# Design review: a minibinder against a RinA family regulator

The target is a phage transcriptional regulator of the RinA family, from Exiguobacterium.

Target sequence: MEQMKWTETRVKDDKRLRKRVDELLQRYYRLPLLIQQAEETINGGPEYLPPSSLVVNYTPSEVQNNPHPMKEQQHHDYAVKQAKKELVVLKNEFGKLHAIRFYLSQDELTVWDEKYNRRFVRDTHVIDRLGWGNERYYKALDGLRGQIADVFRLW

Starting binder sequence: MSEEEKQELLREEVRRMVKFVFGGLGISDEELARRMKEASKDLSEEARKEAKEILENRGLSQAEKLTEIIMVLGRIQPGKFLDFLDKVLDEAAQ

Structure prediction before any mutation:
């Protein structure tokens, strides 16, 4: 039996594995937004400083009378440093998920786009929208899930 | 759609992915070249030979080299593609 069939069977039989696979498939559509947010932090400048409520949390008269440029720069520098670390992780995750799409069948890509790009999508709804038979749909879904499990070694 | 048209569409998609993923990470051309060479060591003999020819092609930018190696892996050794990409993205992924 081919390794792809092995992971397909494993995902069908293991609910925890299937949930992890489904979460990755959904996360693929969230990653561009998360990457954009990290990039905006890196490139956005001091307007990403905390709200003035953080200033009120200090002794009011001393803090209000000392708008220190170094303090704002240090806060911004820290946020940029954390965002750069996060960006590497996010881009690695996105690159791996996106690259799987290069090796999927058209049917598997269609299932990914139609089932996982939105929340609250039931299989029957997707099948009806696509006009597919059940066998075609579930073969594609099983193949898709198996490939994700294999690539990310979630087993 | 012809096989050549499918391959060109795939190359363009890979090129866009490479620009999107590697853009803004601050990886120098020298460092990217080093990572691609190191990541290529774990490929099959056939894939390594083609990757070496790509890496030695002075007519290609580092991003173009990465795109072409990904295309080679999709043809010759698709099971290694994601390990290769992970090694190039993460300096510490040994």

Every verdict on binding comes from a predicted interface, so structures and outcomes alike are computed rather than measured.

## Binder helices 1 and 5

The first variant is Phe20→Ile. In binder helix 1, Phe20 rests against target Ile35 and Phe94 and makes a backbone hydrogen bond to target Lys91. The thing to know about this edit is that it weakens the predicted interaction. The binder has no reliable placement, possibly because isoleucine cannot span both hydrophobic residues as the ring does.

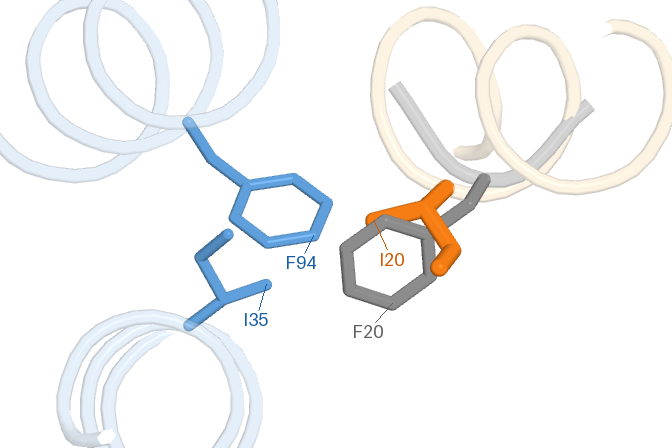
Phe20→Ile near target Ile35 and Phe94, with the old side chain in gray, the new one in orange and target residues in blue. Dashes in these pictures mark polar contacts in a single prediction; the discussion ignores those that don't recur across predictions.

Leu82→Val edits a helix 5 residue that touches target Lys96 and Val151. The computed binding call is a gain, making this the best design so far. Valine keeps both partners, while binder Ile70 gains a backbone hydrogen bond to target Tyr103 and binder Phe81 loses target Phe102. The shorter side chain may let the helix settle more comfortably.

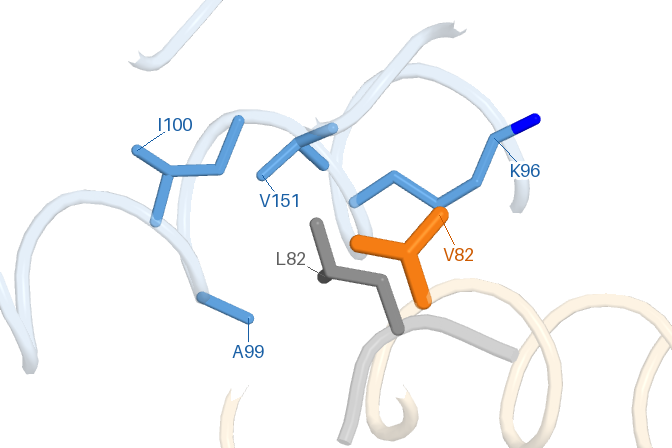
Leu82→Val near target Lys96, Ala99, Ile100 and Val151.

With Val82 carried forward, Val21→Ile enlarges a helix 1 residue lying against target Lys91. My guess, going by the prediction, is that it weakens binding. Isoleucine touches the same lysine, so the contacts do not explain the loss.

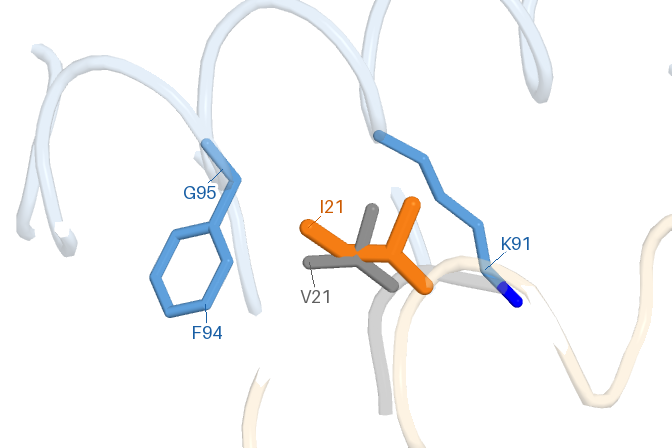
Val21→Ile near target Lys91, Phe94 and Gly95.

Met17→Phe/Phe81→Trp edits both helices. Met17 touches target His98 and Phe102, and Phe81 touches target Ala99, Ile100 and Tyr103. The predicted annotation for the binder is that it binds worse. Phe17 adds target Gly95, while Trp81 trades target Ala99 and Ile100 for Phe102. Tryptophan may be too bulky to sit beside Ala99, though either edit could be responsible.

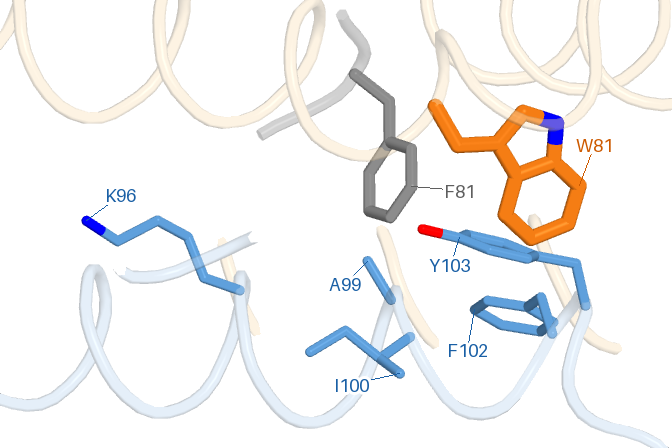
Phe81→Trp near target Ala99, Ile100, Phe102 and Tyr103.

Glu13→Val/Phe81→Val replaces that same helix 5 ring, along with a helix 1 glutamate that only grazes target Phe102. Under this variant, interaction is predicted to be strongly disfavoured. No dependable complex emerges. Valine probably covers too little of the surface under Phe81, but removing the glutamate may also matter.

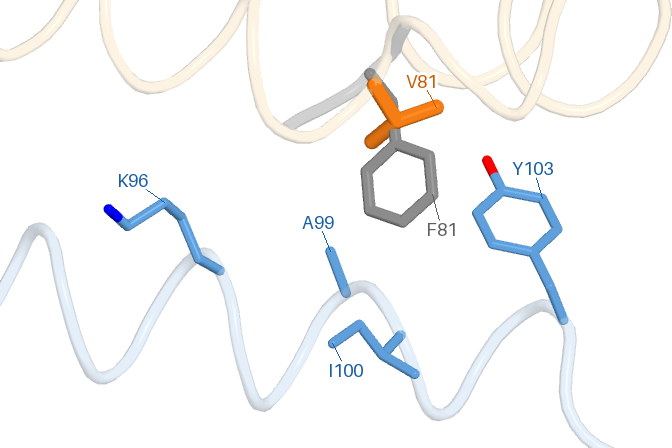
Phe81→Val laid onto the earlier design's pose, near target Lys96, Ala99, Ile100 and Tyr103.

Val21→Trp returns to the valine beside target Lys91. The thing to know is that it greatly weakens the modelled interaction. The binder's position becomes uncertain. Together with the isoleucine result, this suggests little spare room at position 21.

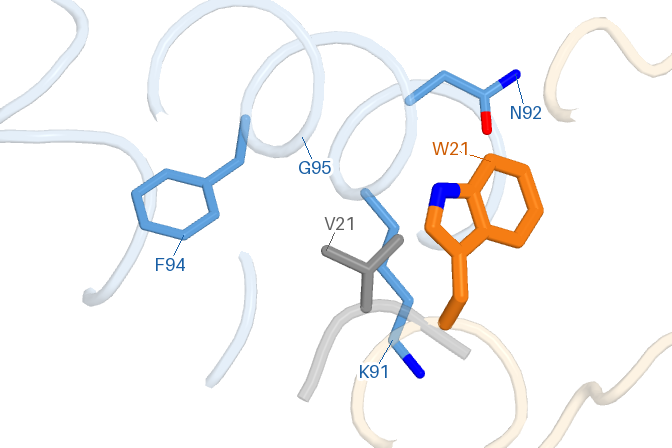
Val21→Trp near target Lys91, Asn92, Phe94 and Gly95.

## Binder helix 4 and the surface around target Phe94

Gly74→Trp adds a large ring in helix 4, where glycine just brushes target Tyr103. The predicted binding call is a loss. Tryptophan reaches target Phe102 and Tyr103, but the backbone hydrogen bond between binder Ile70 and Tyr103 disappears. The ring may gain its contacts by pushing helix 4 out of place.

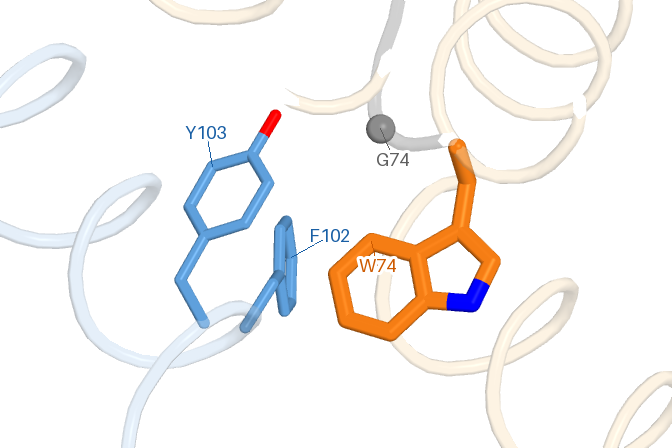
Gly74→Trp near target Phe102 and Tyr103.

Phe20→Ile, now on the Val82 design, again removes the ring from target Ile35 and Phe94. My expectation from the prediction is that it weakens binding severely. As before, the binder cannot be placed reliably, which suggests that Val82 does nothing to relieve the need for this ring.

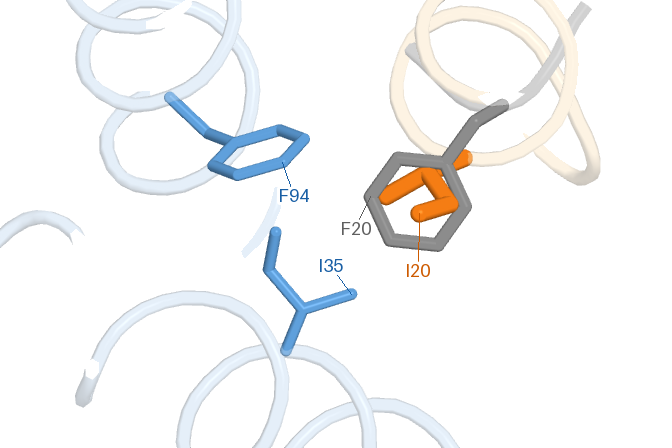
Phe20→Ile near target Ile35 and Phe94.

Ile70→Phe/Asp86→Leu edits two residues with polar contacts. Ile70 has its backbone hydrogen bond to target Tyr103, while Asp86, in helix 5, hydrogen bonds to target Asn92 and forms a salt bridge with target Lys96. Under this pair, interaction is expected to be heavily disfavoured. The modelled arrangement is too doubtful to read. Leucine can supply neither of aspartate's polar bonds and phenylalanine may crowd helix 4, but their effects cannot be separated.

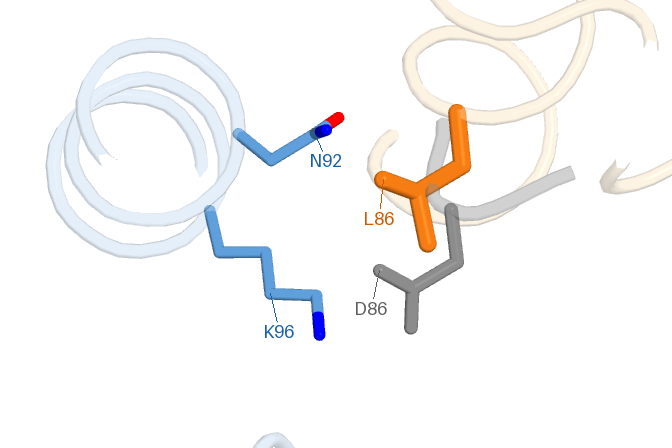
Asp86→Leu near target Asn92 and Lys96.

Phe20→Val puts a small branched side chain where the ring meets target Ile35 and Phe94. The point to know is that it sharply weakens the predicted interaction. No convincing docked arrangement remains, presumably because valine has even less reach than isoleucine.

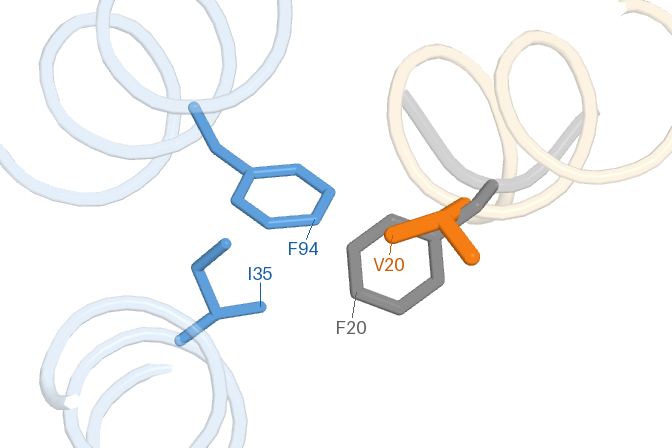
Phe20→Val near target Ile35 and Phe94.

Leu25→Phe/Ile70→Thr changes a loop leucine that touches target Leu87 and Lys91, plus the helix 4 residue bonded to target Tyr103. The computed binding call is a large loss. With no trustworthy structure, the cause is open: the loop may not accommodate a ring, or helix 4 may pack poorly with a polar threonine.

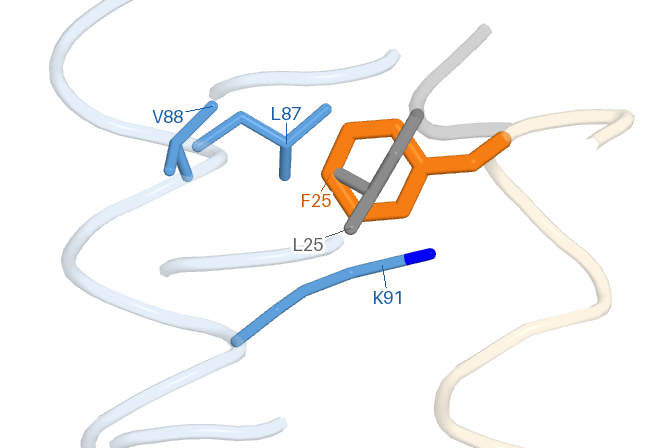
Leu25→Phe near target Leu87, Val88 and Lys91.

Phe20→Leu offers target Ile35 and Phe94 another aliphatic partner in place of the ring. My reading of the prediction is that binding becomes much weaker. Placement is again uncertain. Leucine suits helices well, so the likeliest fault shared by all three replacements is the missing broad aromatic face.

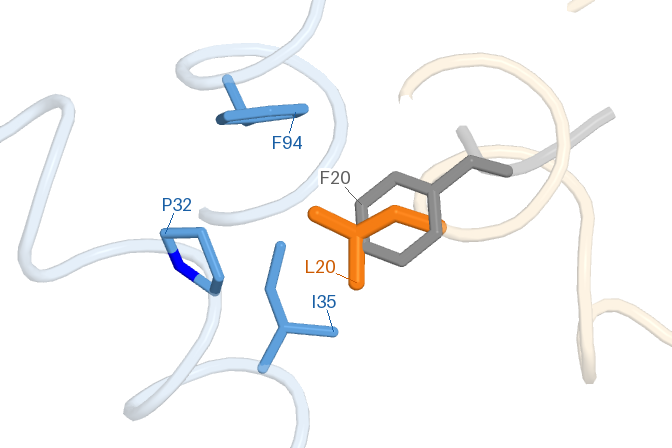
Phe20→Leu near target Pro32, Ile35 and Phe94.

## Along the target helix from Gly95 to Tyr103

Met17→Tyr/Gly74→Val replaces the methionine on target His98 and Phe102 and the glycine at the edge of target Tyr103. The computed annotation is that the binder binds far better, and this becomes the best design so far. Tyr17 keeps methionine's partners, lies over target Gly95 and hydrogen bonds to its backbone, while Val74 only skims target Phe102. Binder Val21 shifts from target Lys91 to Gly95, and binder Phe81 regains Phe102. Binder Leu25 loses target Leu87, and binder Ile70 its hydrogen bond.

Glycine leaves the target backbone exposed, which plausibly suits a flat ring tipped with a hydroxyl. Phe17 reaches the same residues without that bond, but both rings come with a second edit, so tyrosine cannot take sole credit.

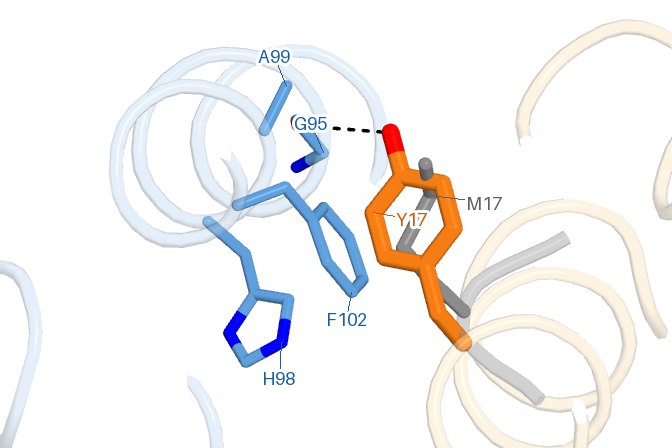
Met17→Tyr near target Gly95, His98, Ala99 and Phe102.

On that design, Tyr17→Leu/Val21→Trp replaces the tyrosine bonded to target Gly95 and the valine now touching target Phe94 and Gly95. Under this variant, predicted interaction is strongly disfavoured. Leu17 touches only target Ala99 and Phe102, with no hydrogen bond, and Trp21 keeps only Gly95. Binder Gly23 and Leu25 both let go of target Lys91, although binder Phe20 now packs against it and binder Val74 reaches target Tyr103. The lost bond and a loop displaced by tryptophan may both contribute.

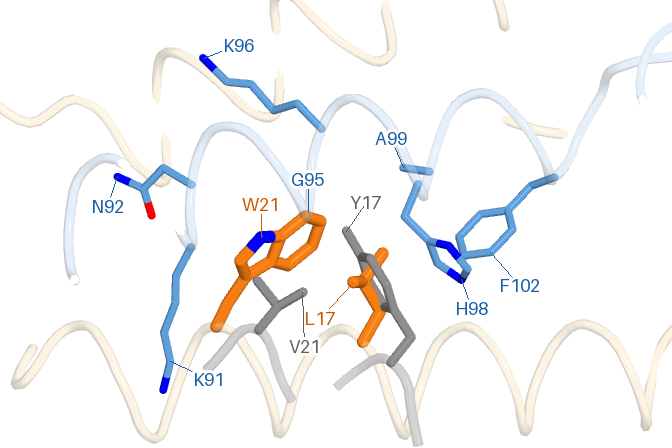
Tyr17→Leu/Val21→Trp near target Lys91, Gly95, His98, Ala99 and Phe102.

Phe81→Leu replaces the ring lying against target Ala99, Phe102 and Tyr103. The thing to know about this edit is that it strengthens the predicted interaction, so it joins the best design so far. Leucine retains all three partners, binder Ile70 now meets target Phe102, and binder Asp83 forms a salt bridge with target Arg153. A slimmer side chain may let helices 4 and 5 approach more closely.

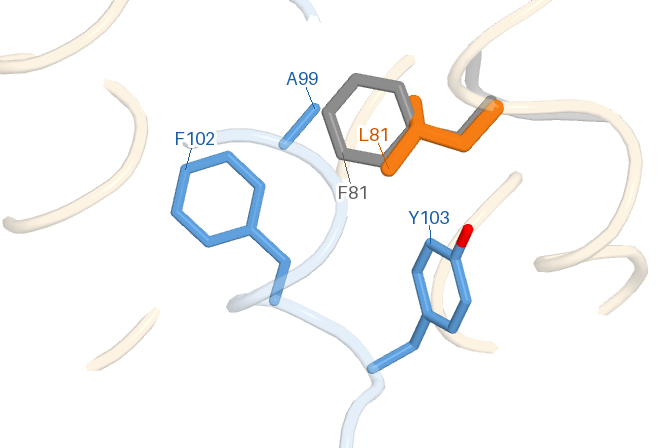
Phe81→Leu near target Ala99, Phe102 and Tyr103.

## The binder loop and helix 5

Leu25→Lys/Leu81→Ile changes the loop leucine, now on target Val88 and Lys91, and the leucine on target Ala99, Phe102 and Tyr103. The modelled binding call is a loss. Lys25 exchanges its packing for a hydrogen bond to target Asn92, and Ile81 keeps only Tyr103. Binder Glu13 gains a hydrogen bond to target His98, while binder Val21 loses target Phe94. The new polar bonds apparently fail to repay the lost packing, though neither edit is tested alone.

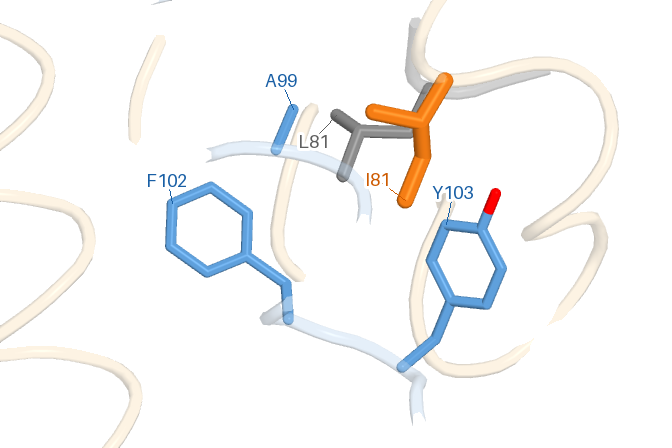
Leu81→Ile near target Ala99, Phe102 and Tyr103.

Asp83→Val removes the helix 5 charge paired with Arg153, in a target loop. My guess from the prediction is that binding is essentially unchanged, and Asp83 stays. Valine makes no consistent target contact, so the salt bridge seems to add little, as is common for ion pairs exposed to water.

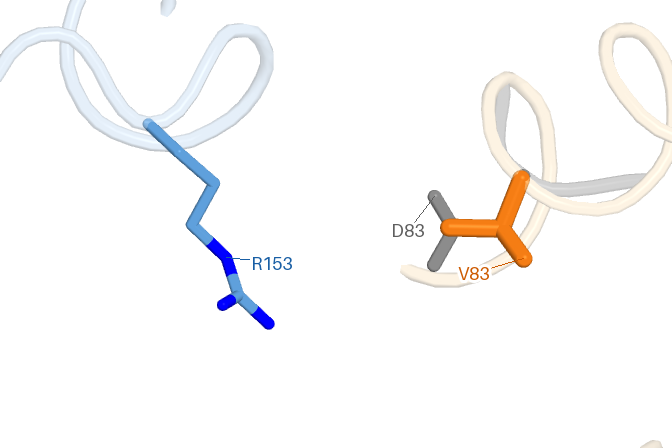
Asp83→Val near target Arg153.

## The whole interface

The best design overall carries Met17→Tyr/Gly74→Val/Phe81→Leu/Leu82→Val. It is predicted to bind far better than the start, with a confidently modelled interface.

Final binder sequence: MSEEEKQELLREEVRRYVKFVFGGLGISDEELARRMKEASKDLSEEARKEAKEILENRGLSQAEKLTEIIMVLVRIQPGKLVDFLDKVLDEAAQ

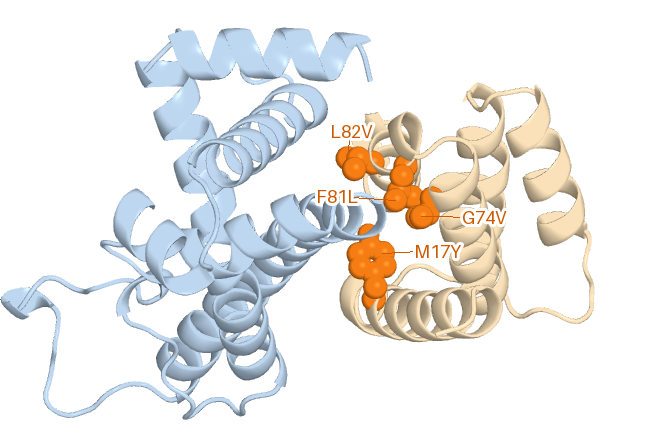
The whole final complex, with the target in pale blue, the binder in pale orange and side chains that differ from the start as orange spheres.

The predictions favour a binder that covers the target helix from Lys91 to Tyr103 with closely fitted, mostly hydrophobic side chains. In binder helix 1, that means phenylalanine at 20 against target Ile35 and Phe94, a small valine at 21, and tyrosine at 17 bonded to the backbone of target Gly95, a choice supported together with valine at 74. In binder helix 5, they favour leucine at 81 against target Ala99, Phe102 and Tyr103, and valine at 82 against target Lys96 and Val151. Binder Leu25 and Asp86 look worth keeping, though only paired edits test them, while the charge at 83 appears optional.

The predictions argue against aliphatic replacements at 20, larger residues at 21 and tryptophan at 74. Less certainly, they also discourage tryptophan or β-branched residues at 81, and giving up hydrophobic packing for new polar contacts.